The target is a response regulator receiver protein from Anaeromyxobacter, with this sequence: MQAVQPPSTTPEARDPARARPLVLHVEDDEATRYLVARLLTRGGFDVVGAATGREALARLEDRPDAIVLDVKLPDITGFQLCRHLRGDPRSASVPIIHLSASHPLPEDQRYGLAVGADAYLVHPVDGAVLTETLRRLMDRSTGHPPPPQAG

The starting binder has 63 residues: SPPKSEIEYIEKLMEKFKRNFRERLEAMKNGGASSEAIYAFKAYFRIQLNYFEELLEYLKRRA

Folding the sequences together gives this model.
């Protein structure tokens, strides 16, 4: 039945004209946004921040190459946001990582992956781990054909 | 931007981070968060605060 991959597997892949990959970081805490931006910049990424789910959706016009989501946001949960992003053609195939301080339990991780995230990391995270995870996920979306099957 | 203005911005972020930590920790306890979640959150706070302190020391030496 589904022999052909959905059209969303490639549309939001890395922008080849961009010198550094762009990460959208969605986090309501200003201090955490600052620190993660510094870690990502040192890792070779440009970063745009969003403090709410609503702001994150507006930032899709920047065409991010990857998205890093906190679970706790003031307007919706990061889980709800992830589900929305997977349904939006602009972001449906863009790598998504959950990065959470307040939802560290295995059931949180299972649920985050089930709603569509490609990875789930728990604070405190080493900047090298975050950037290595992002690189692996982006390499899969730009350098290799998409997997032929889902679940 | 100039190191002095960045130092002042980071100092303000650190104070907000400390205040937000205390509020969120209390909310987690009142909401019945597991001891594992509380422990992880405290560890997160200590590591991030230490990073701010080290960054601030580095920048002050250059100023």
């Amino acid at each position: 039945m589904q022999a052909v991959q959905p059209p969303s597997t490639t549309p939001e892949a890395r922008d080849p004209a961009r010198a550094r990959p762009l990460v959208l970081h969605v986090e309501d805490d200003e201090a955490t946004r600052y620190l993660v931006a510094r870690l990502l910049t040192r890792g070779g990424f440009d970063v745009v921040g969003a403090a709410t789910g609503r702001e994150a959706l507006a930032r899709l016009e920047d065409r991010p190459d990857a998205i890093v989501l906190d679970v706790k946001l003031p307007d919706i949960t990061g889980f709800q946001l992830c589900r929305h992003l997977r349904g939006d053609p602009r972001s449906a195939s863009v790598p998504i990582i959950h990065l959470s301080a307040s939802h560290p339990l295995p059931e949180d991780q299972r649920y985050g992956l089930a709603v569509g995230a490609d990875a789930y990391l728990v604070h405190p995270v080493d900047g090298a781990v975050l950037t290595e995870t992002l690189r692996r996920l982006m390499d899969r979306s730009t350098g290799h054909p998409p997997p032929p099957q889902a679940g | 931007s100039p190191p002095k203005s960045e130092i002042e911005y980071i100092e303000k972020l650190m104070e907000k981070f400390k205040r937000n930590f205390r509020e969120r920790l209390e909310a987690m306890k009142n909401g019945g968060a597991s001891s594992e979640a509380i422990y992880a959150f405290k560890a997160y706070f200590r590591i991030q605060l230490n990073y701010f302190e080290e960054l601030l020391e580095y920048l002050k030496r250059r100023a």

The binder lays two helices across the site. Its first helix runs along target residues D29, E30, A31 and Y34. Its second meets T32, L35 and R38 on the same target helix, and reaches loops carrying the target's A101, P104, H123 and P124. All structures here, and every rise or fall in binding, come from computation and have not been checked by experiment. Each mutant is made from the running best and compared with it.

What does Q48N, in the binder's second helix, do? The mutant scores above the starting design and becomes the running best. Asparagine keeps glutamine's amide on a side chain one carbon shorter, and it still rests against the target's L35. Binder Y44 loses its contact with target P124, so the contacts offer no clear reason for the gain.

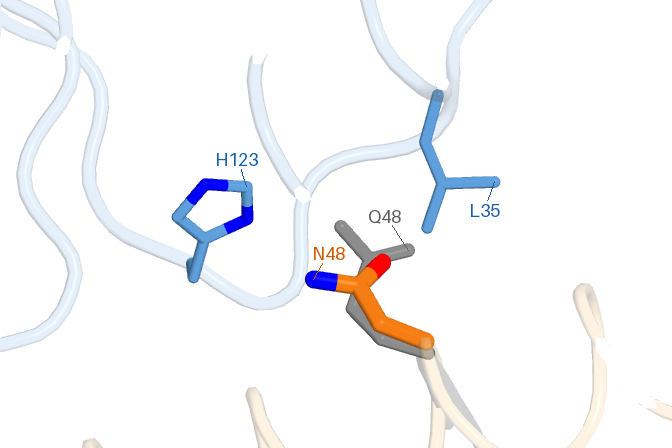
Q48N beside target L35 and H123, with the old side chain gray, the new one orange and the target's residues blue. Dashes in these pictures mark polar contacts in a single prediction; the description keeps to bonds found in a majority of the models.

How does L13I, in the first helix, compare? Predicted affinity decreases, and leucine stays. L13 lies against the target's E30, A31 and Y34, whereas isoleucine reaches only E30 and Y34. The two are the same size, but isoleucine branches nearer the backbone, which probably suits this surface less well.

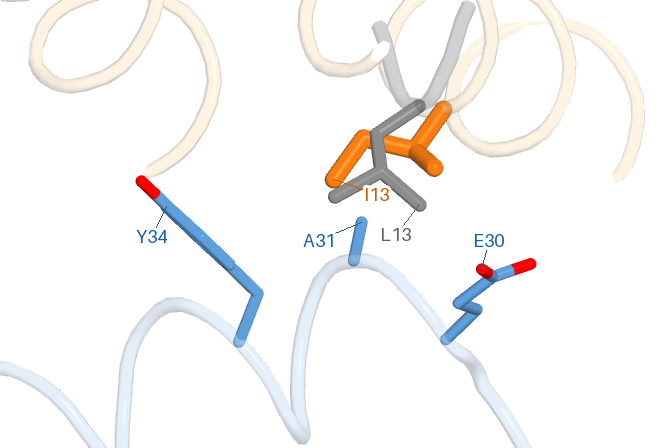
L13I with target E30, A31 and Y34.

What happens when E6L and A43R are made together? Computed binding goes down sharply, and no reliable bound structure emerges. Binder E6 hydrogen-bonds to target Y34, which a leucine side chain cannot do. Binder A43 only grazes target P124, where a long arginine may lack room. Either substitution could be responsible.

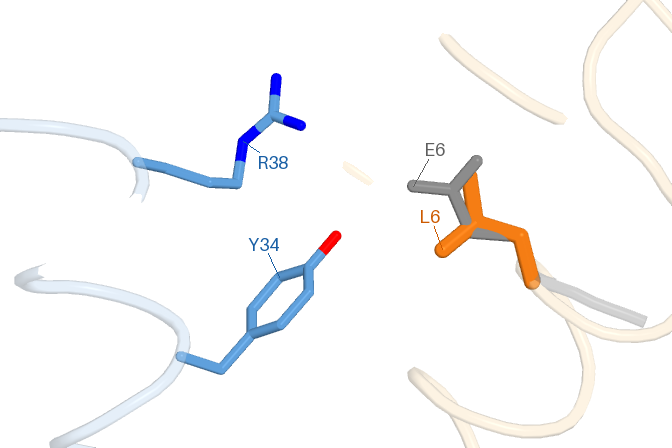
E6L, laid onto the earlier design's pose, with target Y34 and R38.

What is the effect of R24P, in the first helix? The mutant is a far poorer predicted binder and cannot be placed on the target with confidence. R24 leans on the target's K72 and hydrogen-bonds to its S102. Proline has neither that reach nor a hydrogen-bond donor, and it may also distort the helix.

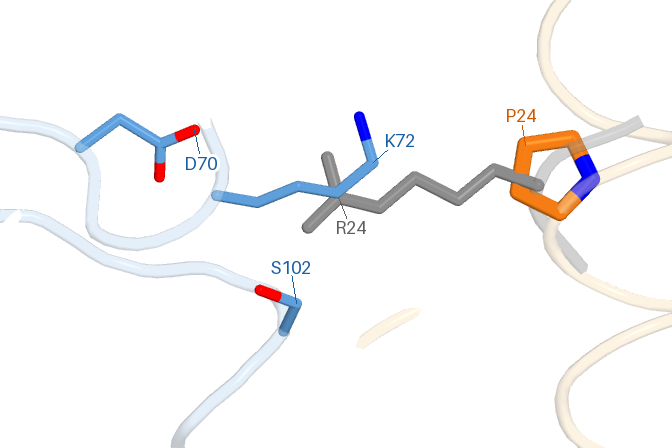
R24P with target D70, K72 and S102.

How does the binder respond to L13F? It scores far below the running best, with no dependable bound arrangement. Phenylalanine is hydrophobic like leucine, but its rigid ring may not fit against the target's E30, A31 and Y34. Taken with L13I, this suggests that shape matters here as well as hydrophobicity.

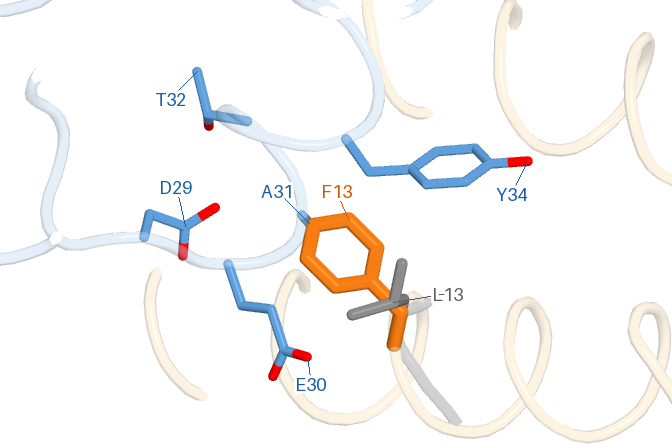
L13F, laid onto the earlier design's pose, with target D29, E30, A31, T32 and Y34.

What about Y9N combined with L13K? Predicted affinity decreases steeply, and the binder's placement becomes uncertain. Binder Y9 hydrogen-bonds to target E30 and lies against target Y34, and the much shorter asparagine probably cannot do both. Lysine might pair with E30, but it puts a charge where leucine supplies nonpolar packing. The two effects cannot be separated.

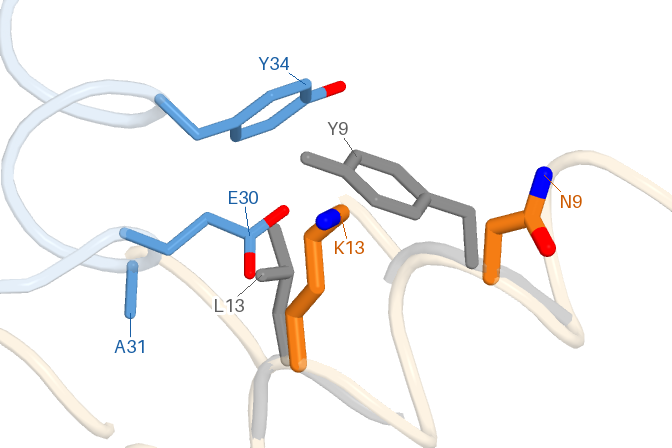
L13K and Y9N, laid onto the earlier design's pose, with target E30, A31 and Y34.

Where does F17D, in the first helix, leave the design? It ends up far below the running best, without a trustworthy model of the complex. The ring of F17 covers the target's D29 and A31. Aspartate removes that cover and brings a negative charge close to D29, and both changes probably count against it.

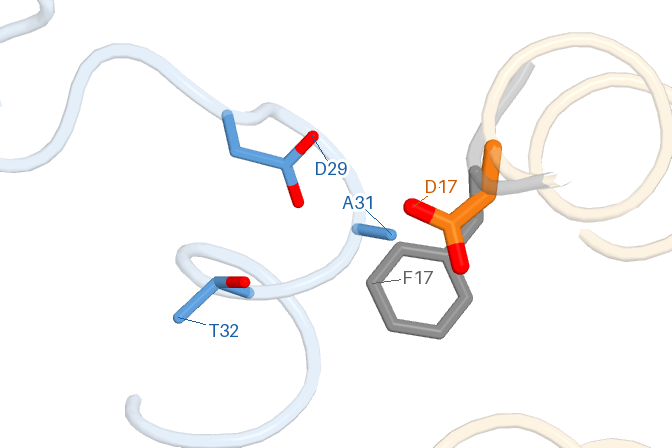
F17D with target D29, A31 and T32.

What comes of L13Y and F52Y, one in each helix? Computed binding goes down a long way, and no convincing bound structure is found. Binder L13 and F52 both touch the target's A31 and Y34, and F52 also meets L35. Tyrosine adds bulk at 13 and a possibly buried hydroxyl at 52. Since L13F alone causes a large drop, the ring at 13 could be explanation enough.

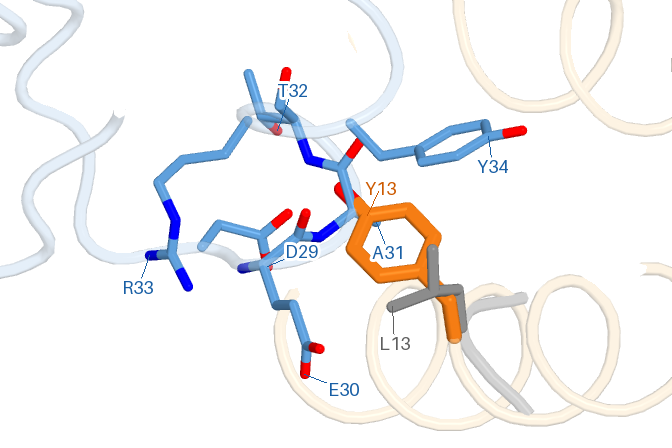
L13Y, laid onto the earlier design's pose, with target D29 through Y34.

How do R24L and N48V fare as a pair? They make a much poorer predicted binder whose position on the target is unresolved. Leucine cannot form the hydrogen bond from binder R24 to target S102. Valine replaces the amide beside target L35 with a branched group that helices tend to disfavor. The result fits a need for arginine at 24, without isolating it.

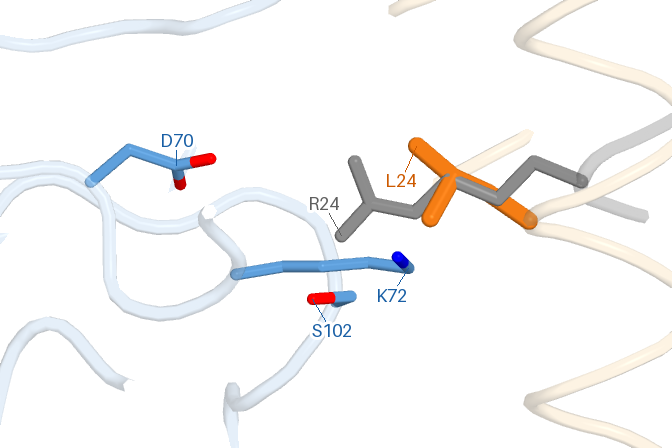
R24L with target D70, K72 and S102.

What does Y58E, near the end of the second helix, change? Predicted affinity increases, and this mutant, carrying N48 and E58, becomes the running best. Neither tyrosine nor glutamate holds a steady contact with the target in this comparison, so direct contacts do not explain the gain. A negative charge may suit the target's arginines in this region, R38 and R42.

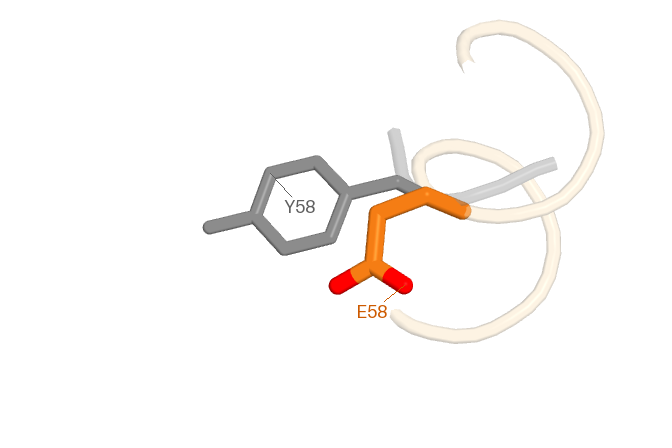
Y58E, with no target residue close enough to be drawn.

What follows from making F17Y with A37F? The mutant scores far below the running best. Binder Y17 keeps the contact with target A31 but loses D29, while F37 touches target P104 as alanine does. Binder M28, E36 and A40 also lose their contacts with the target's S102, L105 and P104, respectively. Added bulk may push the binder off this loop, though neither substitution is tested alone.

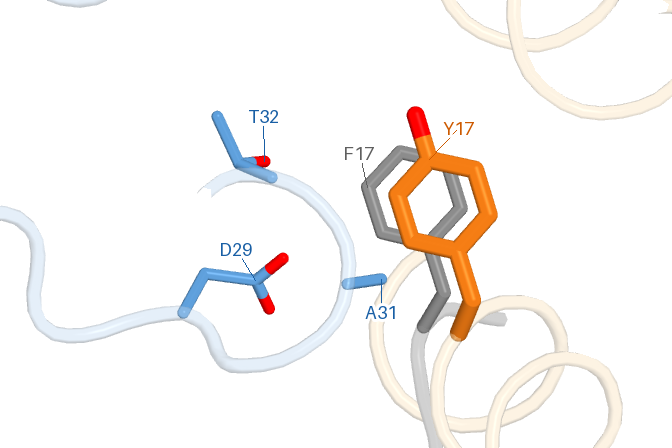
F17Y with target D29, A31 and T32.

And what of F41W with I47N, both in the second helix? Computed binding goes down heavily. Binder W41 still meets target A101, and N47 still meets target P124. Elsewhere, however, binder F17 parts from target D29, M28 from S102 and A37 from P104. The larger tryptophan may shift the binder, but asparagine could share the blame.

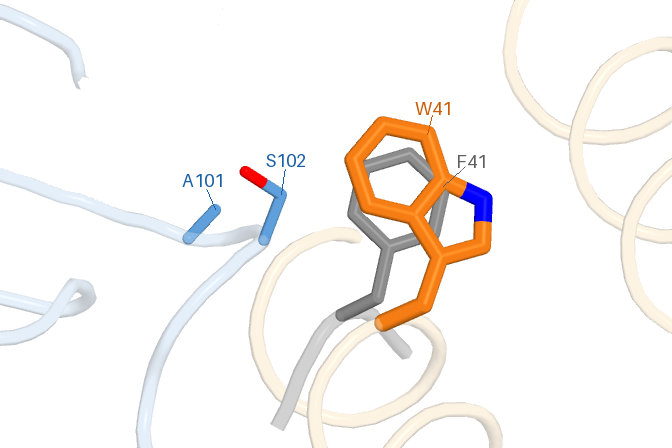
F41W with target A101 and S102.

What does I10Y do in the first helix? Predicted affinity decreases greatly, and the model settles on no reliable complex. I10 sits against the ring of the target's Y34. Tyrosine is longer and carries a polar tip, so it may not fit a space that suits a compact aliphatic side chain.

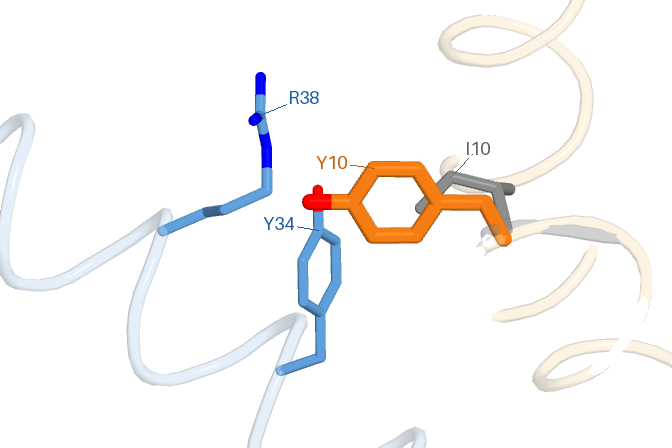
I10Y, laid onto the earlier design's pose, with target Y34 and R38.

How does the second helix take I47T together with Y51R? The mutant is a better predicted binder and becomes the running best, adding T47 and R51 to N48 and E58. Threonine, branched like isoleucine, keeps the contact with target P124. Binder Y51 lies on target L35 and hydrogen-bonds to R38, while R51 keeps the L35 contact and bonds to the backbone of target V125 instead. Arginine's hydrocarbon stem and hydrogen-donating tip plausibly suit these two jobs. Binder F41 also gains a backbone-to-backbone hydrogen bond with target A101. The credit belongs to the pair.

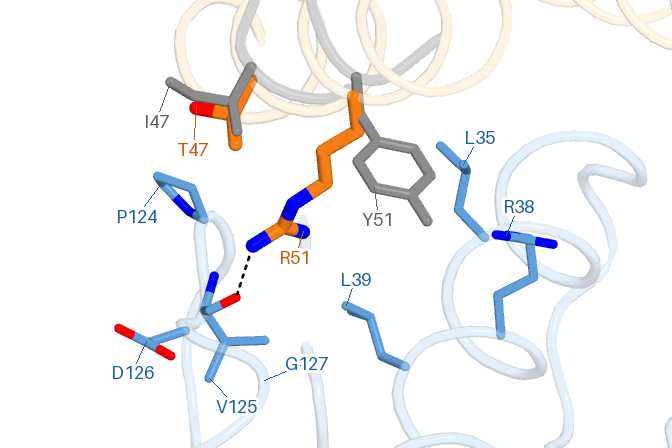
Y51R and I47T with target L35, R38, L39 and P124 through G127.

What is the result of F21Y, in the first helix? The mutant scores about level with the running best and is not kept. Neither ring makes a lasting contact with the target, which may be why the hydroxyl is tolerated. The backbone bond between binder F41 and target A101 disappears at no evident cost.

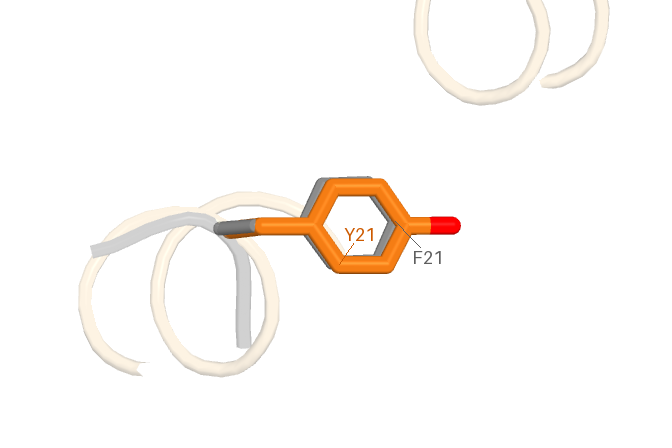
F21Y, with no target residue near enough to be shown.

How does the neighboring substitution N20R turn out? Predicted affinity is essentially unchanged, and asparagine stays. Binder N20 hydrogen-bonds to target D29, whereas arginine rests against D29 and forms salt bridges with both D28 and D29. The cost of taking these charges out of water and fixing a flexible side chain may cancel the benefit.

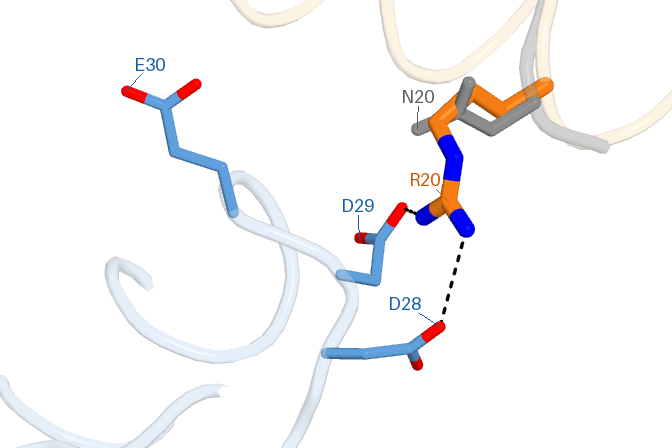
N20R with target D28, D29 and E30.

What happens when L13I is paired with Y44F? Computed binding goes down markedly. Binder I13 touches the target's E30 and Y34, as leucine does in the running best. F44 stays against the target's T32, A101 and H123, but without tyrosine's hydroxyl it loses the hydrogen bond to T32. The backbone bond from binder F41 to target A101 goes too. L13I alone cost less in an earlier design, which suggests, without proving, that the hydroxyl matters.

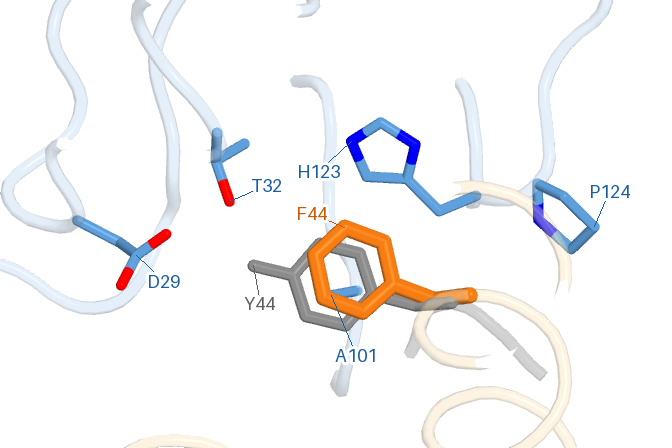
Y44F with target D29, T32, A101, H123 and P124.

What do A40P and F52Y do together? The mutant scores far below the running best and has no confidently modelled position on the target. Binder A40 sits against target P104, and proline may kink the helix there. Tyrosine at 52 brings a hydroxyl to the largely nonpolar patch of target A31, Y34 and L35. Both mutants containing F52Y fare badly, but each carries another plausible cause.

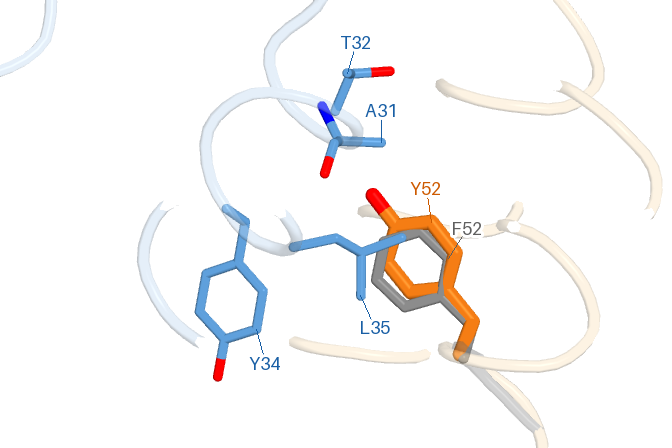
F52Y, laid onto the earlier design's pose, with target A31, T32, Y34 and L35.

The best design overall carries I47T, Q48N, Y51R and Y58E: SPPKSEIEYIEKLMEKFKRNFRERLEAMKNGGASSEAIYAFKAYFRTNLNRFEELLEELKRRA

It is a far better predicted binder than the start, and its interface is modelled with confidence. In this model, binder E58 forms a salt bridge with target R42, a possible reason for its benefit, and binder R24 pairs with target D28.

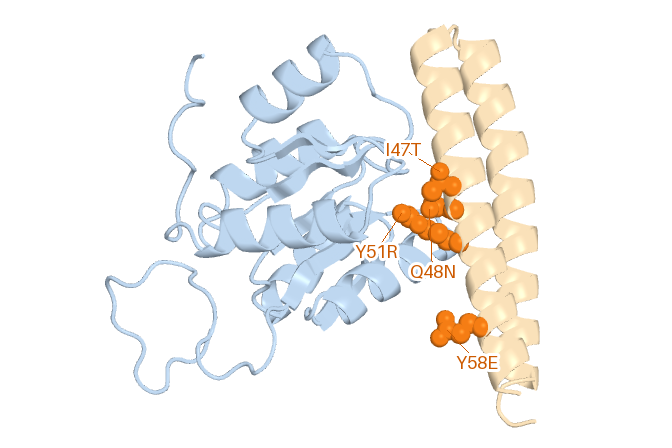
The whole final complex, with the target pale blue, the binder pale orange and the side chains that differ from the start as orange spheres.

So what does this target want from a binder? The predictions favor closely fitted nonpolar side chains along its helix from E30 to L35: binder I10 against Y34, L13 against E30 and Y34, and F17 over D29 and A31. The best design also keeps F52 against A31, Y34 and L35, and Y44 hydrogen-bonded to T32, though neither is tested alone. Around this core, the predictions favor arginine at binder position 24, asparagine at 48, glutamate at 58, and the pairing of threonine at 47 with an arginine at 51 that reaches the backbone of target V125.

They argue against aromatic rings at binder positions 10 and 13, isoleucine at 13, aspartate at 17 and proline at 24. On the weaker evidence of paired substitutions, they also discourage extra bulk or proline at 37, 40 and 41, which face the target's loop from A101 to L105. Positions 20 and 21 tolerate the substitutions tried, and added salt bridges at 20 bring no predicted gain.